The starting design was an antibody Fv modelled against a DUF1877 family protein from Lysobacter, lying across a mostly helical surface. All structures and binding effects described here were inferred by computation, not measured.

Target sequence: MDIAGNDAFADFDWSPRVLYWSLYAMNEADLAAVVEQAFGGAELLNADYPDGTPPHRVYSEIAMHQRDTVKKIATELSRLPIASMTKTRAWVRAAHPDRELPDDFPAYIRRHASALVKFYAAASESDQVVITWWD

Starting design: VH: EVQLVQSGAEVKKPGESLKISCKGSGYSFTYHHIGWVRQMPGKGLEWMGIINSENSDTRYSPSFQGQVTISADKSISTAYLQWSSLKASDTAMYYCARAMSFFGEFIFDIWGQGTMVTVSS VL: DIQMTQSPSTLSASVGDRVTITCRASQSIGNNLAWYQQRPGKAPKLLIYKASLLQSGVPSRFSGSGSGTEFTLTISSLQPDDFATYYCQHTYRRTRLTTFGQGTKVEIK

Computed backbone of the complex, before any changes:
């Protein structure tokens, strides 16, 4: 995947939910909201698809962020308190009881939070839009 | 301090219009949603709808679709609930609440003080 | 649409009592349930989200449990400030809707 043309393809696995609830546990409601925004573009690109209509229900949320929104998100993500987030394993597990958290939770947080920061920083510096969707 | 401050109590007659407000402070207003909740006298809480404060995307409970208008002015961090023609049955307490949204899940973690609306002949 | 049914509708208790309130969803909602407290004449206040997680500033005598269709709110030792009405709310994203239960009023015995 080419970084310049394909930065929208960053795969974050289950980390969006992990990062969100880690931040909420820390009373970082605004940053939690920014993480949600980072994974759900402001403009829905597949609005013509019927909600829940097979075969399209798995991919109903293809969306985009405009350049100004990308810059705003990048700035906010640069403030993520990653070191403190590594300490929220028990809370995140309680919020997602149906998911196994990785053995090295601090490393998981550092990896995915840093990847998110880098992705949006690069998109912001290159004056790009960002496309978001769920696999 | 994170807070939502609602406009004052209203006494109206049937057929009149009304717009009540909910102003957010102490947090980034456009990062969150605002929900509206009705409580009729002596009754429980009824979710009316929710608005995305950034883009004004709005979703209504089926019971309230077409009955009220929810809107926002992000430049002054304010959400609104509006009736074009009030009925006596609209007499109730109306709350706004900040909705923590995660892909369609809504938790109402901060509440306004409420606006009492009385509609009587 | 998912209906939320609370029981009991009214409960009489004394300070120091253990109180349990039940909420049932008409279909499975996982752990996507919140509990709210409303004291007389006051706005509602979030107590618990994701069925079991205590909101910041809520006393530890409050606890929540359950998943799927059946949920409980427990007050381990009732205090004077706990005489209030309690509401459950589903937060299930699949329907993109939310509904409150009808409420449970906890009154002094």
């Amino acid at each position: 995947m080419d970084i310049a043309g394909n930065d929208a393809f960053a795969d974050f696995d289950w980390s969006p939910r992990v990062l969100y609830w880690s931040l909420y546990a820390m009373n970082e409601a605004d940053l939690a909201a920014v993480v949600e925004q980072a994974f759900g573009g402001a403009e829905l690109l597949n609005a013509d698809y019927p909600d829940g209509t097979p075969p399209h229900r798995v991919y109903s949320e293809i969306a985009m962020h405009q350049r100004d929104t990308v810059k705003k998100i990048a700035t906010e993500l640069s403030r993520l308190p990653i070191a403190s987030m590594t300490k929220t394993r028990a809370w995140v597990r309680a919020a997602h009881p149906d998911r196994e958290l990785p053995d090295d939770f601090p490393a998981y947080i550092r990896r995915h939070a840093s990847a998110l920061v880098k992705f949006y920083a690069a998109a912001s510096e290159s004056d790009q839009v960002v496309i978001t969707w769920w696999d | 301090e994170v807070q939502l401050v609602q406009s004052g109590a209203e006494v109206k007659k049937p057929g009149e219009s009304l717009k009540i407000s909910c102003k957010g402070s102490g947090y980034s207003f456009t990062y969150h949603h605002i929900g509206w909740v009705r409580q009729m006298p002596g009754k429980g809480l009824e979710w009316m709808g929710i608005i995305n404060s950034e883009n004004s995307d709005t979703r209504y409970s089926p019971s309230f679709q077409g009955q009220v208008t929810i809107s926002a002015d992000k430049s002054i961090s304010t959400a609104y609930l509006q009736w074009s023609s009030l009925k006596a049955s609209d007499t109730a307490m109306y709350y706004c609440a900040r909705a923590m949204s995660f892909f369609g899940e809504f938790i109402f973690d901060i509440w306004g003080q409420g606006t009492m609306v009385t509609v009587s002949s | 649409d998912i209906q939320m049914t609370q029981s009991p509708s009214t409960l009489s208790a004394s300070v120091g009592d253990r109180v349990t309130i039940t909420c049932r969803a008409s279909q499975s909602i996982g752990n996507n349930l919140a509990w709210y407290q409303q004291r007389p004449g006051k706005a509602p206040k979030l107590l618990i989200y994701k069925a079991s997680l205590l909101q910041s500033g809520v006393p530890s005598r409050f606890s929540g449990s359950g998943s799927g269709t059946e949920f409980t709110l427990t007050i381990s030792s009732l205090q004077p400030d706990d005489f209030a009405t309690y509401y459950c709310q589903h937060t299930y994203r699949r329907t993109r809707l939310t509904t409150f239960g009808q409420g449970t009023k906890v009154e002094i015995k």

With each chain numbered sequentially, heavy-chain CDR-H1 sat against target Ala29, Asp30, Val34 and Glu76, while CDR-H3 reached target Tyr20, Tyr24, Glu36 and Trp134. The light chain covered target Trp21, Tyr24 and the region from Trp91 to Pro97.

## Variant 1: light-chain Tyr49

Light-chain p.Tyr49Phe left predicted binding about the same. This framework ring still lay against target Trp21, Tyr24 and Trp91, but lost its hydrogen bond to Trp91. Meanwhile, light-chain Arg93 traded proximity to target Arg17 for a salt bridge with target Glu61. The hydroxyl seemed dispensable, though that rearrangement could have hidden a cost. Tyrosine stayed.

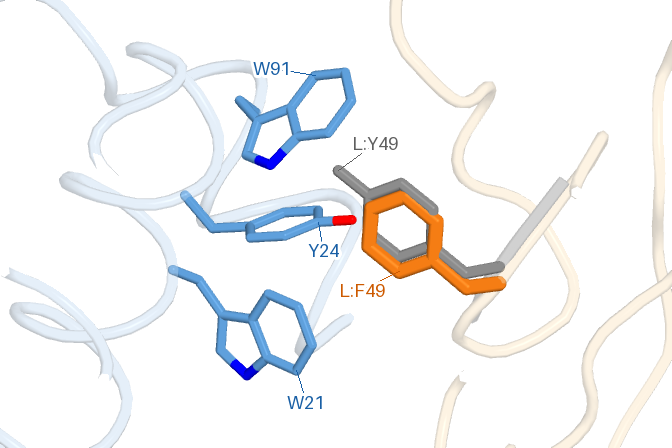
Light-chain p.Tyr49Phe, with the old side chain gray, the new one orange, and target Trp21, Tyr24 and Trp91 blue. These views use one predicted model apiece and draw its polar contacts as dashes; the discussion ignores those that don't recur across predictions.

## Variant 2: heavy-chain Ser28

Heavy-chain p.Ser28Tyr was predicted to be neutral and was not kept. The backbone hydrogen bond to target Asp30 survived, while ring packing replaced serine's side-chain bond to it, perhaps an even trade. Heavy-chain Tyr31 also lost its hydrogen bond to target Glu76.

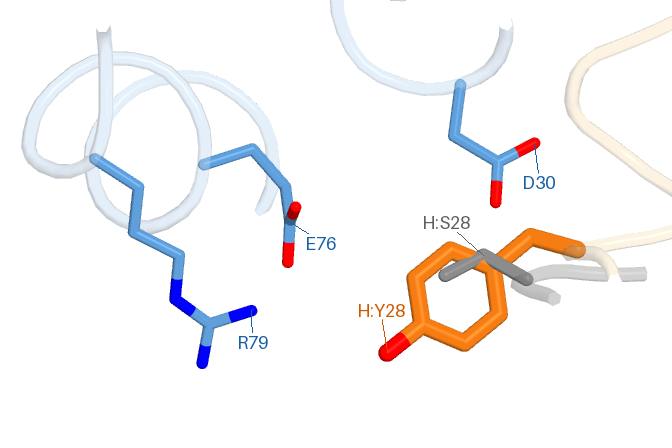
Heavy-chain p.Ser28Tyr with target Asp30, Glu76 and Arg79.

## Variant 3: heavy-chain Phe103

Heavy-chain p.Phe103Thr caused a large predicted loss. The CDR-H3 phenylalanine had rested against target Glu36 and Trp134, with its backbone hydrogen-bonded to Glu36. The variant could not be placed reliably, suggesting that a small polar side chain could not replace the ring's packing surface.

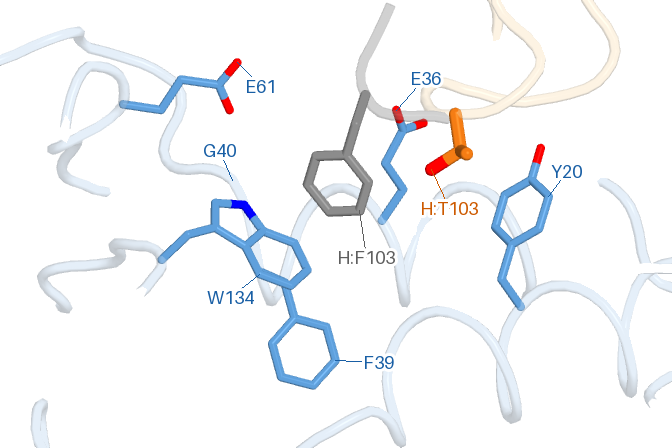
Heavy-chain p.Phe103Thr, overlaid on the earlier pose, with target Tyr20, Glu36 and Trp134.

## Variant 4: heavy-chain His32

A large predicted loss followed heavy-chain p.His32Phe. Histidine had touched target Ala29 and hydrogen-bonded to Asp30. Phenylalanine has no ring nitrogen to offer that carboxylate, which may explain why no dependable binding arrangement emerged.

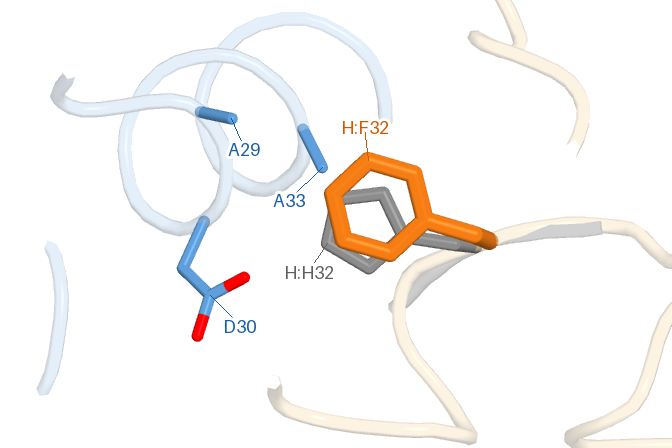
Heavy-chain p.His32Phe with target Ala29, Asp30 and Ala33.

## Variant 5: heavy-chain Thr30

Heavy-chain p.Thr30Ile gave a predicted loss. Threonine had grazed target Gln37 and Lys72, and isoleucine only brushed Lys72. Elsewhere, heavy-chain Glu54 gained a hydrogen bond to target Gln37, and heavy-chain Phe102 reached target His96. These contacts did not explain the result.

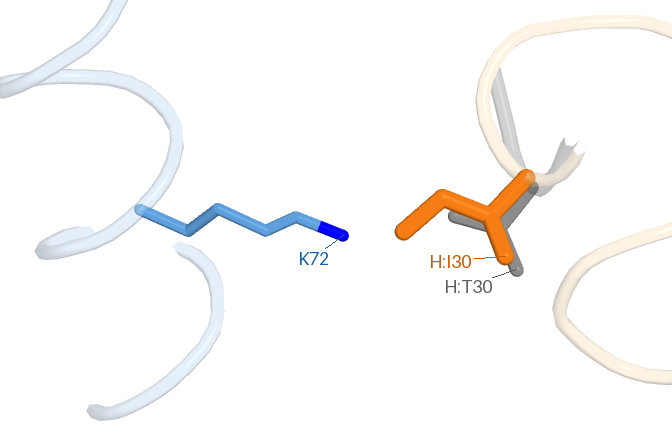
Heavy-chain p.Thr30Ile with target Lys72.

## Variant 6: heavy-chain Tyr31

With heavy-chain p.Tyr31Gln, the predicted loss was large. Tyrosine had spanned target Asp30, Val34 and Glu76, hydrogen-bonding to the last. The variant had no trustworthy placement. Glutamine can also donate hydrogen bonds, so the missing aromatic ring was a likely cause.

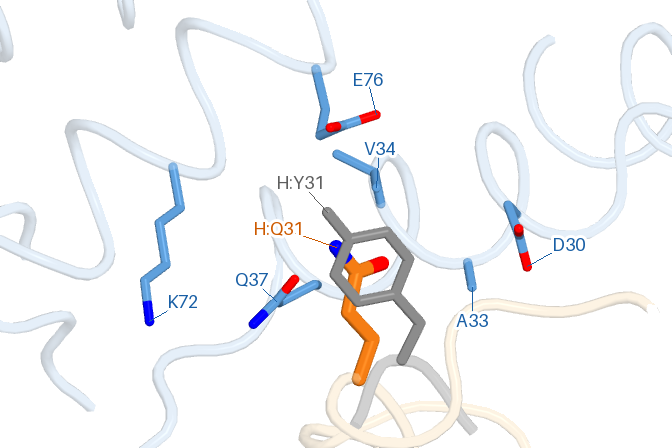
Heavy-chain p.Tyr31Gln with target Asp30, Val34 and Glu76.

## Variant 7: light-chain Asn31

Light-chain p.Asn31Ser made no appreciable difference to the prediction. The CDR-L1 asparagine had hydrogen-bonded to the backbone of target Ala95 and leaned on Pro97, whereas the shorter serine made no lasting contact. The Fv shifted, breaking the hydrogen bond from light-chain Tyr49 to target Trp91 and the salt bridge from light-chain Arg96 to target Glu61. None of these appeared essential. The starting design remained the parent sequence.

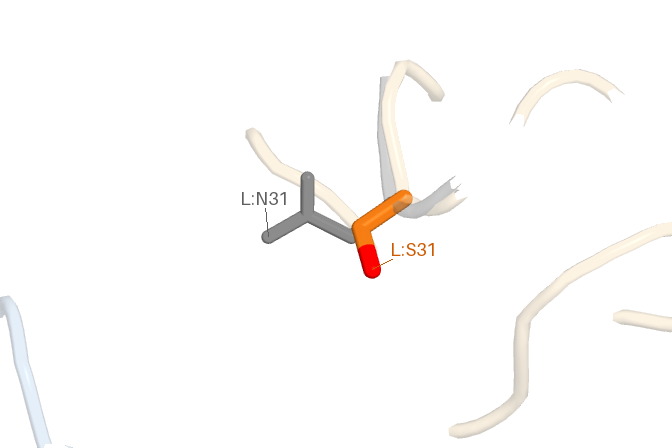
Light-chain p.Asn31Ser, with the old binder overlaid on the new pose and no target residue near enough to draw.

## Variant 8: light-chain Arg93

Light-chain p.Arg93Phe produced a predicted gain and entered the parent sequence. The CDR-L3 arginine had held a positive charge near target Arg17. Phenylalanine found no consistent partner, so relief of repulsion was a plausible reason, although separating those charges in variant 1 had brought no net benefit. Heavy-chain Phe102 also picked up contact with target His96.

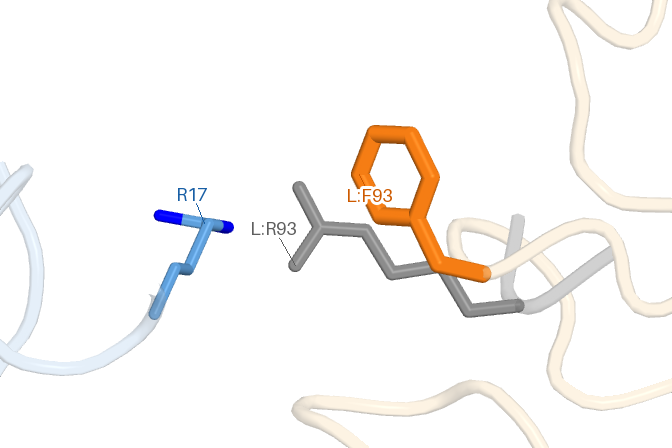
Light-chain p.Arg93Phe with target Arg17.

## Variant 9: heavy-chain Phe102

Heavy-chain p.Phe102Trp led to a predicted loss. Phenylalanine had nestled among target Arg17, Tyr20, Trp21 and His96. Tryptophan instead lay against target Glu36 and Trp134, with a backbone hydrogen bond to Glu36, perhaps because it was too bulky for the original site. The Fv moved and, despite some new packing elsewhere, heavy-chain Tyr31 let go of target Glu76 and heavy-chain Met100 left target Ala29.

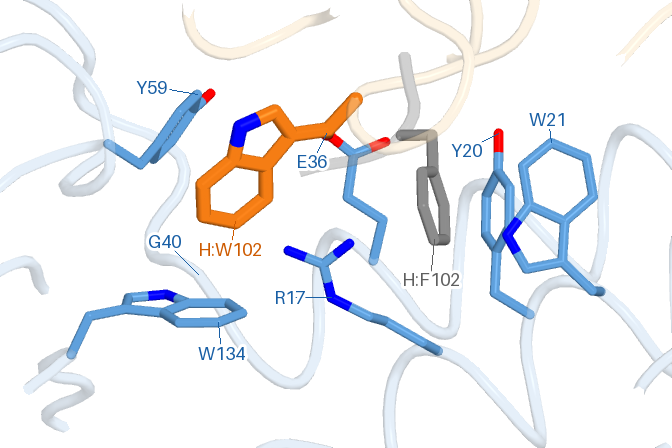
Heavy-chain p.Phe102Trp with target Arg17, Tyr20, Trp21, Glu36 and Trp134.

## Variant 10: heavy-chain Tyr31 and Arg59

Together, heavy-chain p.Tyr31Arg and p.Arg59Thr brought a predicted loss. The new arginine kept contact with target Val34, hydrogen-bonded to Gln37 and formed a salt bridge with Glu76, but lacked tyrosine's packing against Asp30. Threonine gave up the old arginine's faint contact with target Leu44 and Leu45. As the Fv shifted, heavy-chain Ser28 lost a hydrogen bond to target Asp30, and heavy-chain Phe102 left target His96. Neither substitution could be blamed alone.

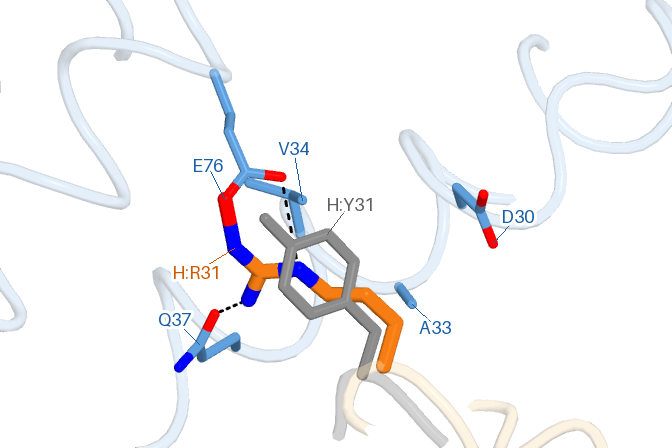
Heavy-chain p.Tyr31Arg with target Asp30, Val34, Gln37 and Glu76.

## Variant 11: heavy-chain Tyr31 and Met100

Pairing heavy-chain p.Tyr31Leu with p.Met100Phe resulted in a large predicted loss. Leucine still touched target Asp30 and Val34 but no longer engaged Glu76. Methionine had bridged target Tyr24 and Ala29, whereas phenylalanine lay against Tyr20, Trp21 and Tyr24. The Fv moved, and heavy-chain Phe102 again lost target His96. Either substitution, or both, could have been responsible.

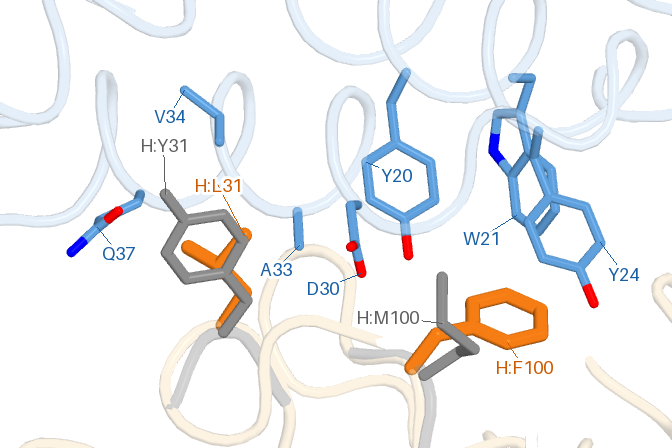
Heavy-chain p.Tyr31Leu and p.Met100Phe with target Tyr20, Trp21, Tyr24, Asp30 and Val34.

## Variant 12: light-chain Gln55

Light-chain p.Gln55Lys came out as a predicted loss. The CDR-L2 glutamine had hydrogen-bonded to target Tyr24, which lysine merely skimmed. A neutral amide, able to both donate and accept, probably suited that tyrosine better than a charged amine.

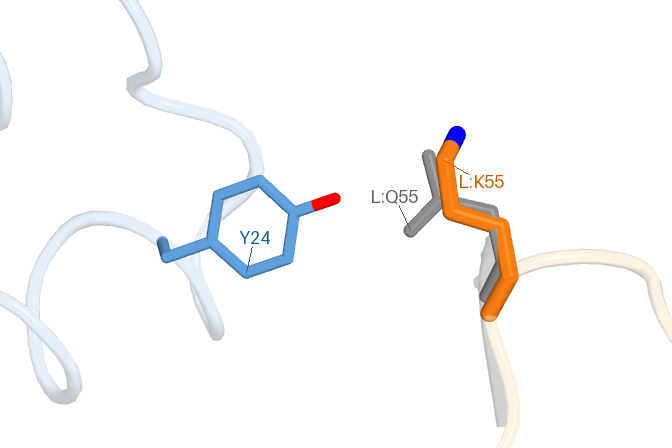
Light-chain p.Gln55Lys with target Tyr24.

## Variant 13: heavy-chain Tyr31

For heavy-chain p.Tyr31Lys, the prediction was a large loss. Tyrosine's contacts with target Asp30, Val34 and Glu76 gave way to a complex that could not be modelled with confidence. Glutamine, arginine, leucine and lysine had all fared worse here, alone or in pairs, suggesting that this acidic patch preferred a flat ring with a polar tip even to a complementary charge.

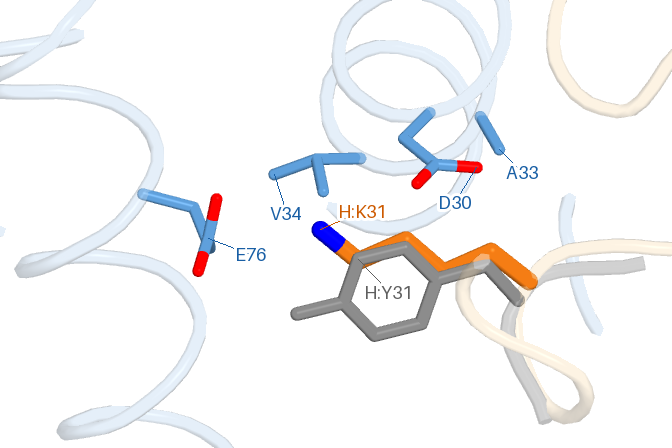
Heavy-chain p.Tyr31Lys, overlaid on the earlier pose, with target Asp30, Val34 and Glu76.

## Variant 14: light-chain Tyr49

Light-chain p.Tyr49Pro delivered a large predicted gain and was carried forward. In the parent sequence, tyrosine now contacted target Trp21 and Tyr24, and proline did likewise, but the Fv settled differently. Heavy-chain Phe103 exchanged target Arg17 and Tyr20 for Phe39, and heavy-chain Phe102 left target His96. Light-chain Asn31 gained packing against target Pro97 and a hydrogen bond to Asp98.

Since phenylalanine had been neutral here, replacing the bulky ring with a compact, rigid residue may have allowed a better overall fit. The local contacts alone did not account for the gain.

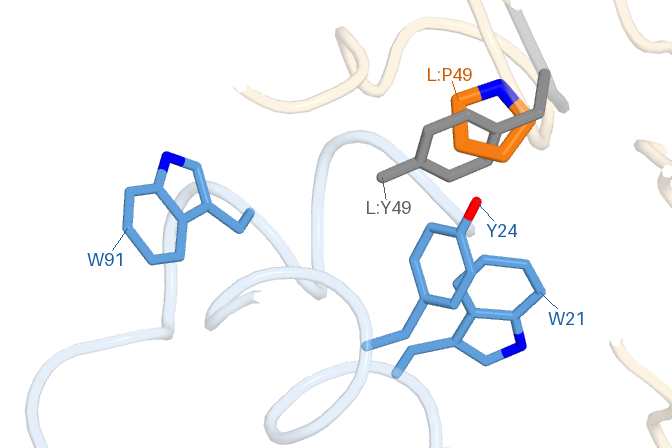
Light-chain p.Tyr49Pro with target Trp21, Tyr24 and Trp91.

## Variant 15: heavy-chain Ile107 and light-chain Asn31

Heavy-chain p.Ile107Phe plus light-chain p.Asn31His yielded a predicted gain, and both joined the parent sequence. Isoleucine had touched target Trp21, while phenylalanine reached Tyr24 too, plausibly a better match for that aromatic patch. Histidine kept asparagine's contact with target Pro97 and hydrogen bond to Asp98, and added packing against Asp98.

Heavy-chain Asp109 gained a hydrogen bond to target Tyr24, as did the backbone of heavy-chain Tyr31 to target Gln37. Heavy-chain Phe103 regained target Arg17, while light-chain Lys50 left target Ala95 and His96. The two substitutions' contributions could not be separated.

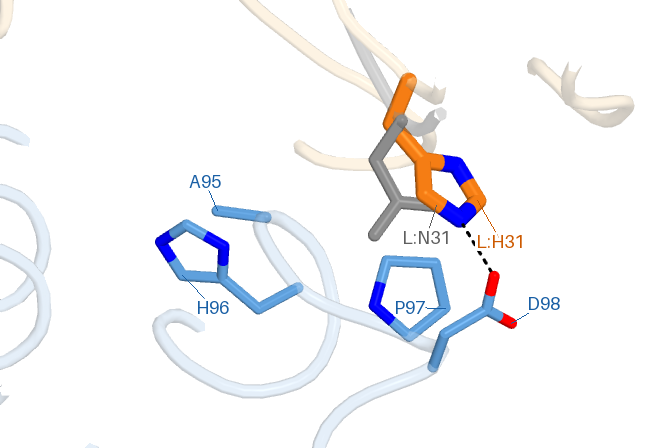
Light-chain p.Asn31His with target Ala95, His96, Pro97 and Asp98.

## Variant 16: heavy-chain Asn55

Predicted binding held steady with heavy-chain p.Asn55Trp, which was not retained. The CDR-H2 asparagine had no persistent partner. Tryptophan reached target Ala42, but that small peripheral contact apparently added little.

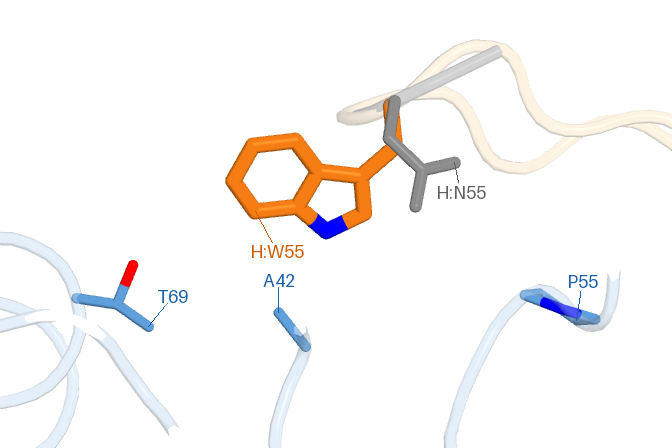
Heavy-chain p.Asn55Trp with target Ala42, Pro55 and Thr69.

## Variant 17: light-chain Thr95

Light-chain p.Thr95Leu brought neither a predicted gain nor a loss, and the parent sequence stood. Neither side chain consistently engaged the target from this CDR-L3 position, which probably explained the indifference.

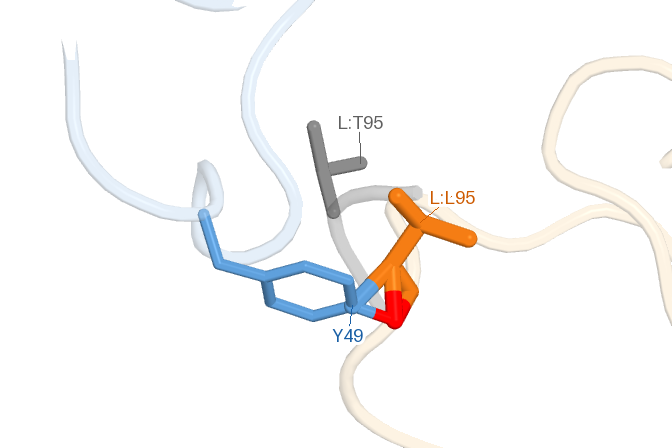
Light-chain p.Thr95Leu, with the old binder overlaid on the new pose, alongside target Tyr49.

## The resulting design

The best design was variant 15, combining heavy-chain p.Ile107Phe with light-chain p.Asn31His, p.Tyr49Pro and p.Arg93Phe. It showed a large predicted gain over the start and a confidently modelled interface.

Final design: VH: EVQLVQSGAEVKKPGESLKISCKGSGYSFTYHHIGWVRQMPGKGLEWMGIINSENSDTRYSPSFQGQVTISADKSISTAYLQWSSLKASDTAMYYCARAMSFFGEFFFDIWGQGTMVTVSS VL: DIQMTQSPSTLSASVGDRVTITCRASQSIGHNLAWYQQRPGKAPKLLIPKASLLQSGVPSRFSGSGSGTEFTLTISSLQPDDFATYYCQHTYFRTRLTTFGQGTKVEIK

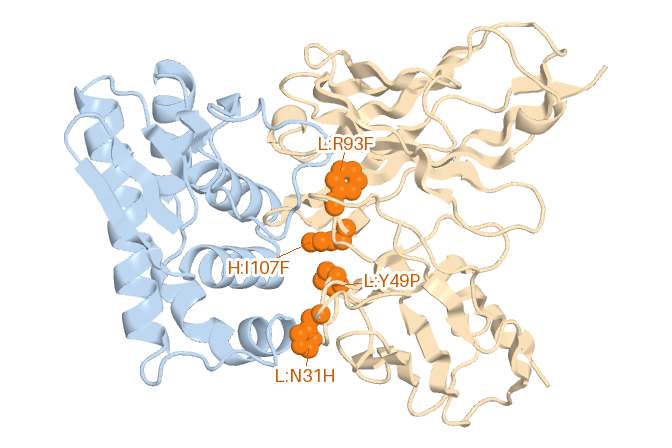
The final complex, with the target pale blue, the binder pale orange and side chains differing from the start as orange spheres.

On the heavy chain, the predictions favored rings capable of hydrogen bonding at Tyr31 and His32, facing the acidic patch of target Asp30 and Glu76. They also favored a phenylalanine-rich CDR-H3, with Phe102 against target Arg17, Tyr20 and Trp21, and Phe103 against target Glu36 and Trp134. Heavy-chain Phe107 beside target Trp21 and Tyr24 was favored jointly with light-chain His31 at target Pro97 and Asp98.

On the light chain, they favored compact Pro49 beside target Trp21, the neutral amide of Gln55 at target Tyr24, and uncharged Phe93 in place of an arginine near target Arg17. Light-chain Ala51 to Leu53 completed the modelled interface around target Ala94 and Ala95, though they were never varied.

The predictions argued against replacing heavy-chain Tyr31, even with a positive charge, and against making heavy-chain Thr30 or His32 nonpolar, enlarging its Phe102 or shrinking its Phe103. Extra hydrophobic bulk at the margins, at heavy-chain positions 28 and 55 or light-chain position 95, earned no predicted gain.